Scientist: A proline sits in a loop of our target, primosomal replication protein N from Pseudomonadota.

The target sequence is MPDNRVVLSGQIVALDPLRFTPAGIPALNLTLGHRSKQVEAGMEREVECEVNVMAMGDLAQQTSRCKIGDGLNVQGFLAKKSRNSSHLVLHANRIELTDSYS

Our starting minibinder is SKEEKKRELLELFRENGIDPDDPDSVFDGWGSEKFEVFLEIVKRLFPELYEELFRAREKIVDELVEERGIKDLEELEREVAKRLFNMVMRYIQ

Here is the predicted structure of the unmutated complex.
Amino acid sequence: MPDNRVVLSGQIVALDPLRFTPAGIPALNLTLGHRSKQVEAGMEREVECEVNVMAMGDLAQQTSRCKIGDGLNVQGFLAKKSRNSSHLVLHANRIELTDSYS
Amino acid sequence: SKEEKKRELLELFRENGIDPDDPDSVFDGWGSEKFEVFLEIVKRLFPELYEELFRAREKIVDELVEERGIKDLEELEREVAKRLFNMVMRYIQ
């Protein structure tokens, strides 16, 4: 099976209300804000981005209790937002709360 | 009137990429908000029908899983969405 595994840490910058799929499965959309220093082509660069994240099932219900500003570590896979979209969403299969830094 | 609500419903469907003649148009993926928009339109214009859709969902899922043996989640979601869409289209005729 080809790999499709992403691990990303950040802070919640937007959190949508819990919703339900046609079959009644809980679904949660949030935006994870990421900032880090990475090495690219042998040189350090700052990286800042916002990634759309989707959780389903029990994970969605649990994560819906979070607040904007909470730190998360998200593991999952990338897929298109919809079949006709070029935008990507990180579909979470594991979410862990992390400590805040400031 | 009901006829005015029917016209408004169909206009809102088209504005949001929901084709009244294509039941598959109402659900196009996991991250899509289209099915939610469909439900909100129905809830606004035909609230009693909305409540019936909510009650019917569990039985539709059970039928698709138990009787048709659907094991793929995407196929299940698509079939449920299609069934609910068809309930709406039959009601407004």
């Amino acid at each position: 099976m080809p790999d499709n595994r992403v691990v990303l840490s950040g802070q919640i910058v937007a959190l949508d209300p819990l919703r339900f799929t046609p079959a009644g499965i809980p679904a949660l959309n949030l935006t994870l804000g990421h900032r880090s220093k990475q090495v690219e082509a042998g040189m350090e660069r700052e990286v800042e981005c916002e990634v759309n994240v989707m959780a389903m099932g029990d994970l969605a219900q649990q994560t819906s209790r979070c607040k904007i500003g909470d730190g998360l570590n998200v593991q999952g896979f990338l897929a298109k937002k919809s079949r006709n979209s070029s935008h990507l969403v990180l579909h979470a299969n594991r979410i862990e709360l992390t400590d805040s830094y400031s | 009137s009901k006829e005015e609500k029917k016209r408004e419903l169909l206009e809102l469907f088209r504005e949001n990429g929901i084709d009244p003649d294509d039941p598959d148009s109402v659900f196009d993926g996991w991250g899509s908000e289209k099915f939610e928009v469909f439900l909100e339109i129905v809830k606004r214009l035909f609230p009693e029908l909305y409540e019936e859709l909510f009650r019917a969902r569990e039985k539709i899922v059970d039928e698709l899983v138990e009787e048709r043996g659907i094991k793929d989640l995407e196929e299940l979601e698509r079939e449920v969405a299609k069934r609910l869409f068809n309930m709406v289209m039959r009601y407004i005729q």

What surrounds that proline?

Colleague: The target's P22 shares its loop with A23. The site also includes R19, T21, M54 and M56 on strands, and another loop carrying K81 and R83. All structures and binding outcomes here are computed predictions, with nothing measured.

Scientist: What does E77→D do in the binder's fourth helix?

Colleague: The modelled interface improves. Aspartate keeps glutamate's hydrogen bonds to target T21 and the A23 backbone, while its packing shifts from T21 and A23 to T21 and P22. The shorter side chain may fit this loop more snugly. This variant becomes the running best.

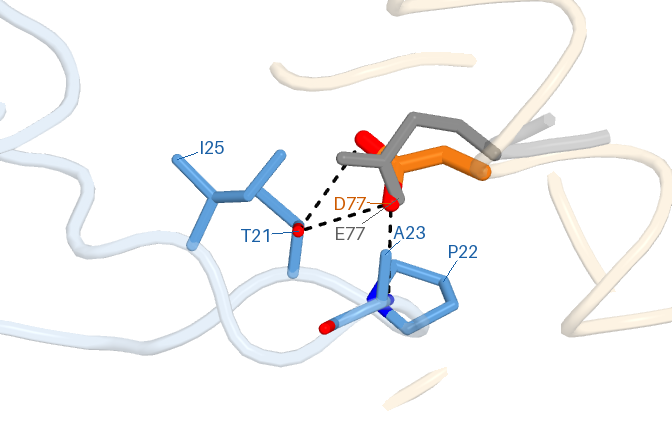
E77→D near target T21, P22 and A23, with the old side chain gray, the new one orange and target residues blue. The close-ups each come from a single predicted structure, whose polar contacts are dashed; a bond that most other predictions lack is treated as absent in the text.

Scientist: And W30→Y/F54→M, in a loop and the third helix?

Colleague: The pair is predicted to be tolerated, leaving the running best unchanged. Tyrosine preserves the backbone hydrogen bond to target R19 and packing against T21, M54 and M56, losing only H91. A smaller aromatic ring apparently suffices. Binder position 54 has no consistent target contact either way.

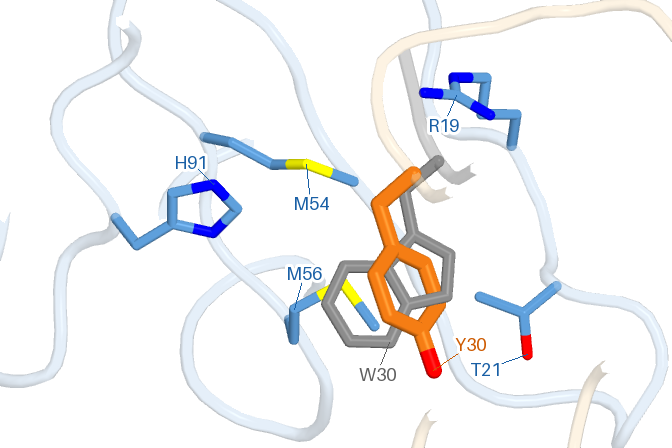
W30→Y beside target R19, T21, M54, M56 and H91.

Scientist: What about E36→D in the second helix?

Colleague: Predicted binding is essentially unchanged, so it isn't kept. Either acid forms a salt bridge with target R19.

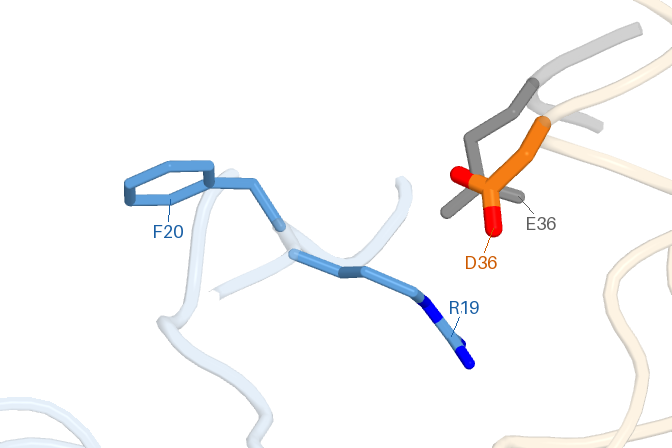
E36→D beside target R19 and F20.

Scientist: How does W30→Y/S32→F, both in the loop, fare?

Colleague: This variant is expected to be a much stronger binder and becomes the running best. Serine only grazed target R19, whereas phenylalanine lies against R19, F20, T21 and A27. Binder Y30 now bonds backbone to backbone with target K81, and G31 takes over the hydrogen bond to R19. Binder E33 gains a salt bridge to K81, and L73 meets target M56. Since W30→Y was neutral in its earlier pairing, the added ring probably drives the gain.

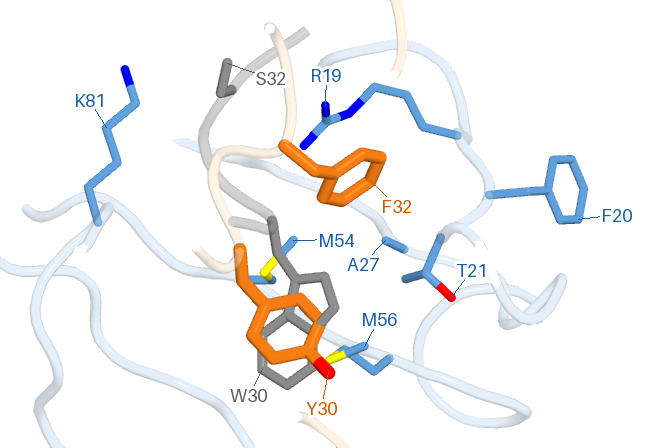
W30→Y/S32→F among target R19, F20, T21, M54, M56 and K81.

Scientist: What happens with E36→D/F54→I?

Colleague: The modelled interface deteriorates. Aspartate retains the salt bridge to target R19 but stops packing against it, and binder F32 loses target F20. Binder I54 makes no regular target contact, though it could affect the fold. Neither mutation can be singled out.

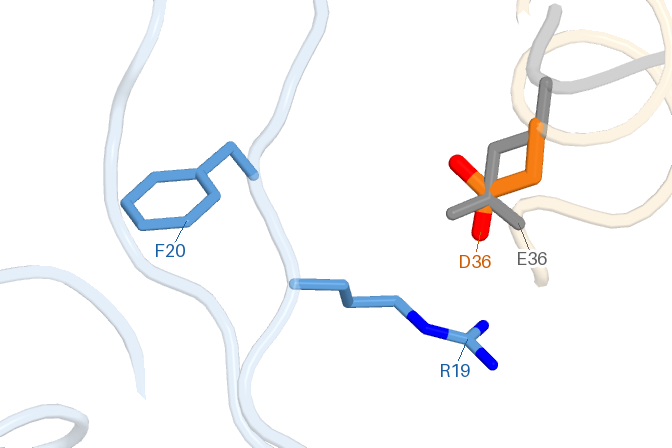
E36→D with target R19 and F20.

Scientist: And G29→L/V80→G, in the loop and fourth helix?

Colleague: They are predicted to be severely damaging, with no reliable docking. Binder V80 covered target P22 and A23; glycine removes that cover and tends to destabilize helices. Binder G29 brushed target K81 and S82, where leucine may be too bulky.

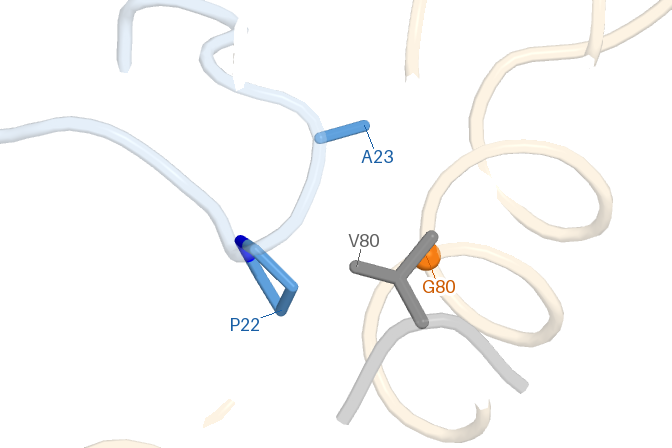
V80→G beside target P22 and A23.

Scientist: What comes of D24→I/D28→N/E33→M/L73→E?

Colleague: A far weaker binder is expected, and its placement is uncertain. Methionine cannot reproduce binder E33's salt bridge to target K81, and glutamate puts charge where L73 met the hydrophobic target residues I25 and M56. In the binder's loop, D28 bonded to target R83 through its backbone, while D24 had no lasting contact. The cause could lie with any of these.

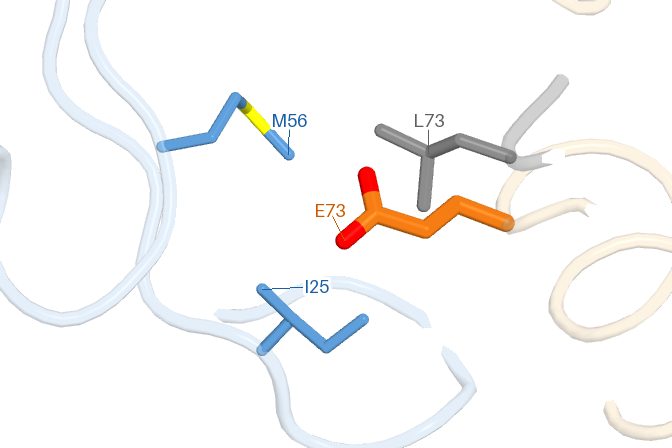
L73→E beside target I25 and M56.

Scientist: How about R57→K in the third helix?

Colleague: It is predicted to be tolerated, without displacing the running best. Arginine hydrogen-bonds to the target's P22 backbone and packs along P22, A23 and G24; lysine only skims them. Those contacts seem dispensable here.

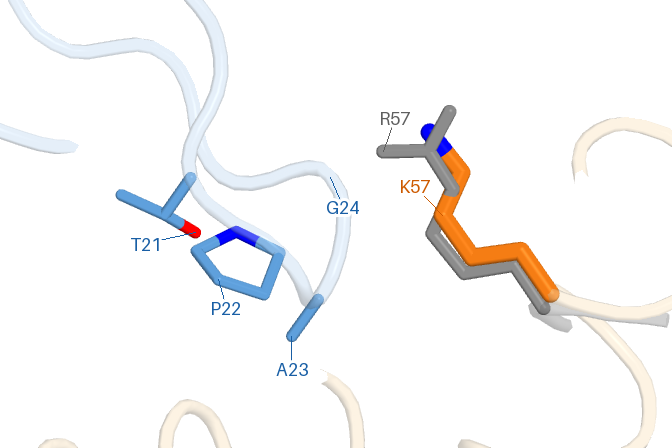
R57→K along target T21, P22, A23 and G24.

Scientist: And Y30→R/E36→M/R57→L/D77→S?

Colleague: That combination is predicted to impair binding greatly, leaving no trustworthy arrangement. It replaces the ring on target T21, M54 and M56, the acid paired with R19, and both side chains hydrogen-bonding to the P22 loop. Arginine may also be unwelcome near the target's positive K81 and R83, but the effects can't be separated.

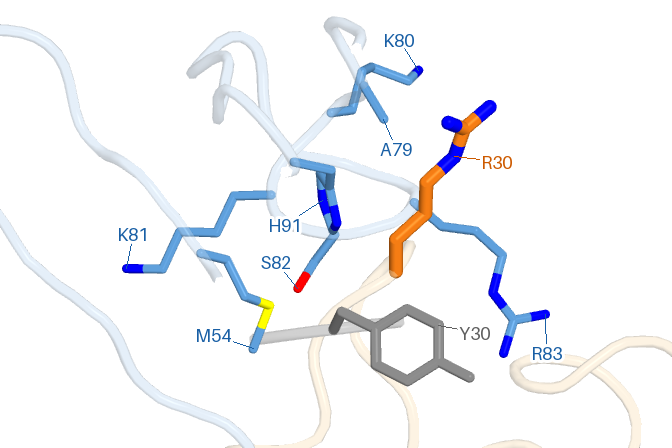
Y30→R, laid onto the earlier design's pose, near target M54, K81, R83 and H91.

Scientist: What does G29→T/L73→R do?

Colleague: The modelled interface deteriorates sharply. Arginine still packs against target I25 and M56, but brings charge to a hydrophobic patch. Threonine grazes target R83 instead of K81 and S82, and the binder's loop shifts: Y30 leaves T21 for S82 and R83, D28 loses its backbone bond to R83, and F32 replaces F27 on P22. Glycine may allow a loop shape that threonine resists.

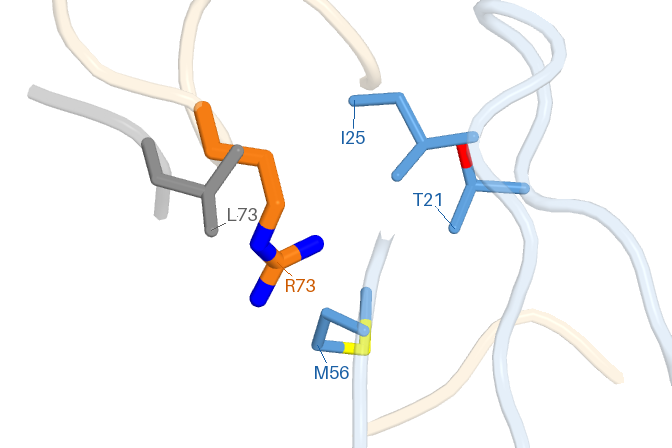
L73→R near target T21, I25 and M56.

Scientist: And F32→G alone?

Colleague: It is predicted to be highly damaging. Packing against target R19, F20, T21 and A27 dwindles to a faint touch on R19. Binder Y30 also loses T21 and M56, and G31 loses a backbone bond to K81. The phenylalanine appears both to cover the target's strand and to steady its own loop.

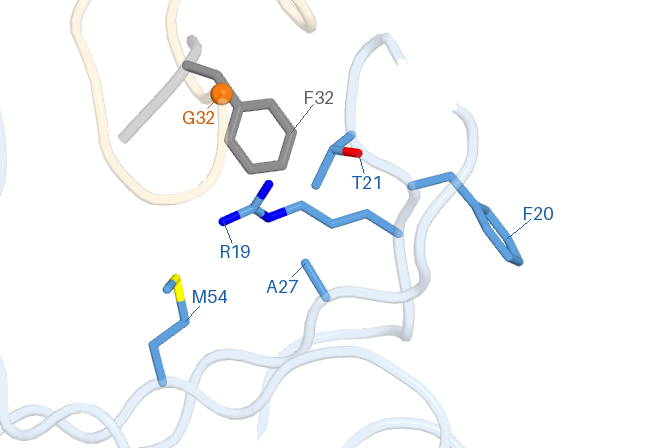
F32→G beside target R19, F20, T21 and A27.

Scientist: What about F27→L/F32→I/F35→K/L76→A?

Colleague: This variant is expected to be a much weaker binder, with no dependable binding position. Binder F27 and F35 packed against target P22, F32 against the adjoining strand, and L76 against A23. Aromatic faces stack well on proline, so losing these rings while shrinking L76 plausibly dismantles the enclosure around that loop.

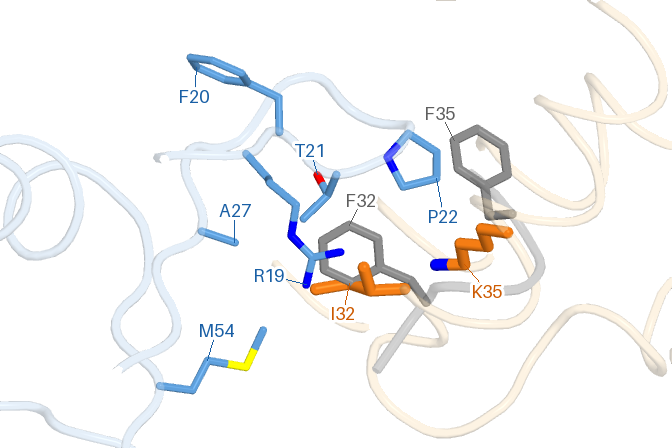
F32→I and F35→K near target R19, F20, T21 and P22.

Scientist: How does E36→Q/L73→F turn out?

Colleague: It is predicted to impair binding markedly. Glutamine gives up the salt bridge, hardly reaching target R19 and F20, while phenylalanine still meets I25 and M56. Binder Y30 loses T21 and its bond to K81, and G31 its bond to R19. New contacts, including binder D24's salt bridge to target R83, don't compensate. Perhaps the larger ring displaces the loop.

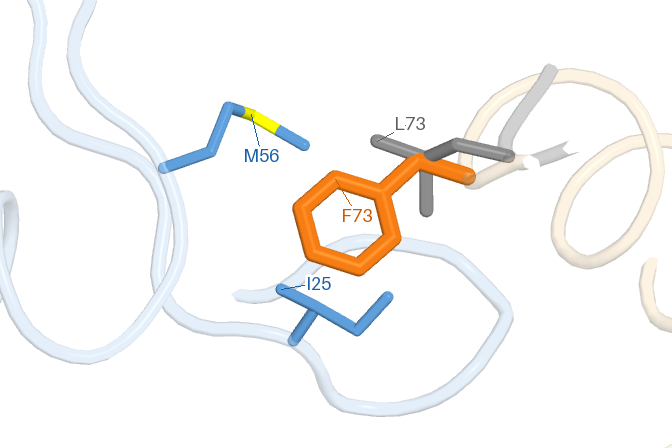
L73→F beside target I25 and M56.

Scientist: And E36→L by itself?

Colleague: The modelled interface holds about level, and the running best stands. Leucine packs against target R19, presumably along its hydrocarbon stem, without a salt bridge. So the lost charge alone seems unlikely to explain the previous variant.

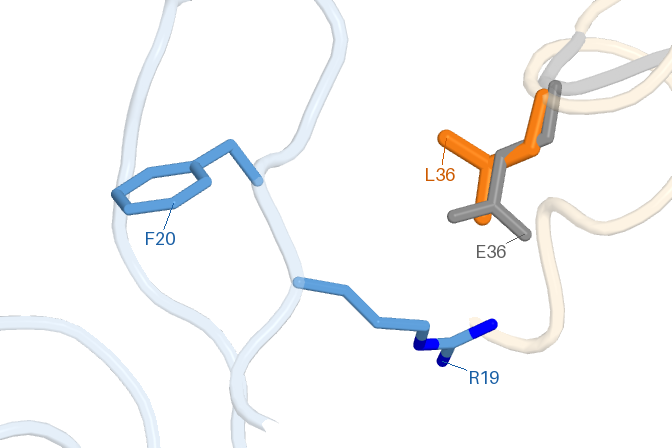
E36→L next to target R19 and F20.

Scientist: What happens with D24→E/F35→A/E36→N/L76→P?

Colleague: Severe damage is predicted, and no convincing complex emerges. Alanine removes a ring from target P22, asparagine removes the charge facing R19, and proline probably distorts the fourth helix where leucine met A23. Binder D24 had no stable contact to lose.

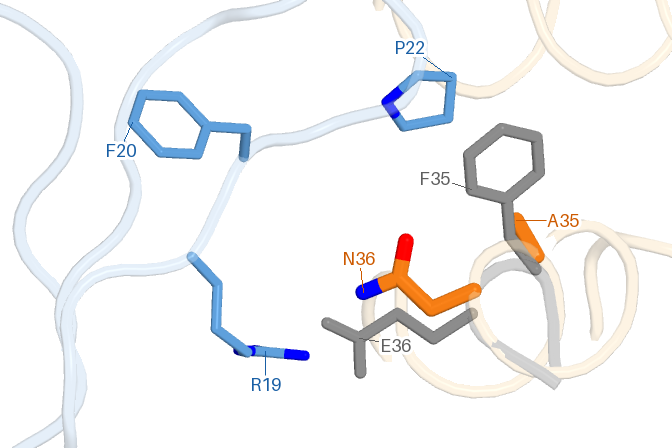
E36→N and F35→A, laid onto the earlier design's pose, near target R19, F20 and P22.

Scientist: And F35→Y/E36→D/R68→Y/L84→F?

Colleague: Together they are predicted to be advantageous, giving a new running best. Binder Y35 keeps a ring on target P22, D36 keeps the R19 salt bridge, F84 in the fourth helix newly grazes P22, and Y68 in the third stays off the interface. Binder Y30 trades target M54 for H91, while F32 loses F20 and G31 its bond to R19. These contacts don't clearly explain the gain.

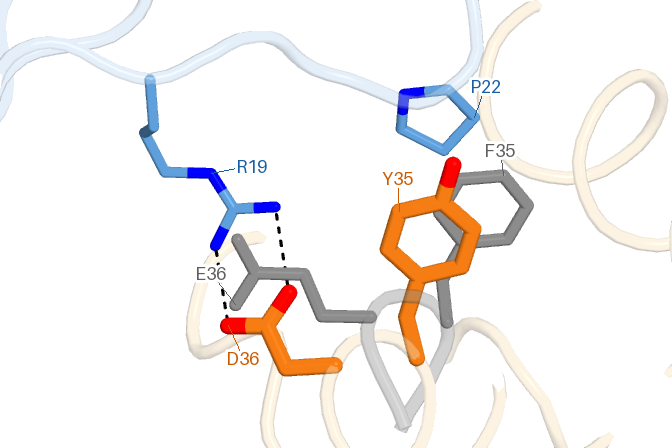
F35→Y and E36→D beside target R19 and P22.

Scientist: What about F27→Y/F32→L/R57→K/R78→K?

Colleague: The modelled interface deteriorates substantially. Binder Y27 stays on target P22, but L32 keeps only T21, losing R19. Binder K57 retains G24 while losing A23 and a hydrogen bond to the T21 backbone. Y30's bond to target K81 goes too. G31 regains R19, and K78 avoids arginine's closeness to the like-charged target R83, to no avail. Losing F32's ring is a plausible cause, though it isn't isolated here.

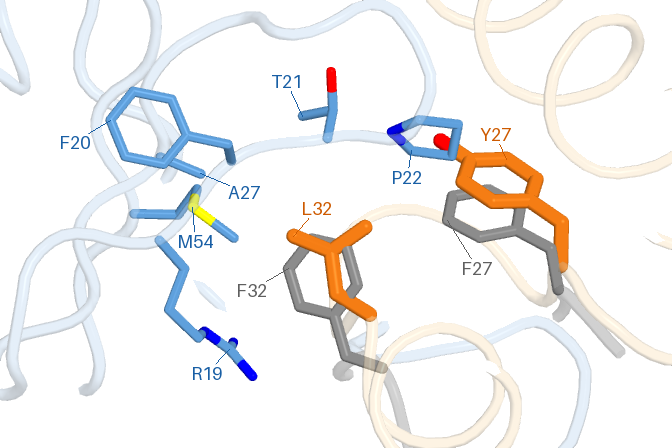
F32→L and F27→Y near target R19, F20, T21 and P22.

Scientist: Which design comes out best overall?

Colleague: The one carrying W30→Y/S32→F/F35→Y/E36→D/R68→Y/E77→D/L84→F. It has a confidently modelled interface and is expected to be a much stronger binder than the starting design.

Its sequence is SKEEKKRELLELFRENGIDPDDPDSVFDGYGFEKYDVFLEIVKRLFPELYEELFRAREKIVDELVEEYGIKDLEELDREVAKRFFNMVMRYIQ

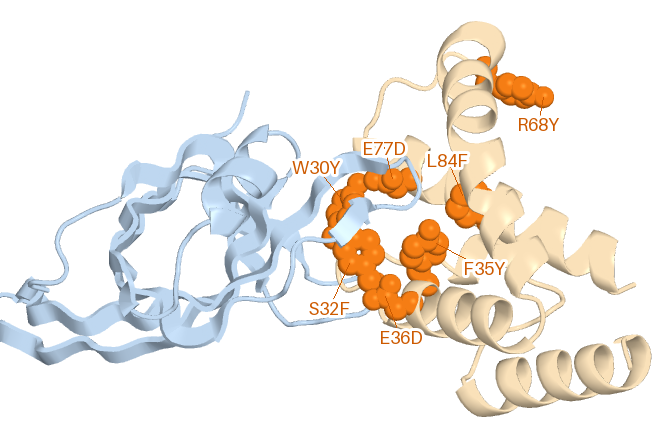
The whole final complex, with the target pale blue, the binder pale orange and side chains that differ from the start as orange spheres.

Scientist: So what does this target want?

Colleague: The predictions favor enclosing its P22 and A23 with aromatic rings at binder positions 27 and 35 and aliphatic side chains at 76 and 80, with aspartate at 77 hydrogen-bonding to T21 and the A23 backbone. They favor phenylalanine at 32 over target R19 and T21, an aromatic at 30 against M56, and a binder loop that pairs backbones with K81 and R83.

Acids at binder positions 33 and 36 complement target K81 and R19, although 36 also accepts leucine, and 57 can accept lysine. Avoid stripping the side chain from 32. Also be wary of shrinking the residues around P22, enlarging G29, or replacing L73 with something charged or bulky, though that evidence comes only from combined mutations.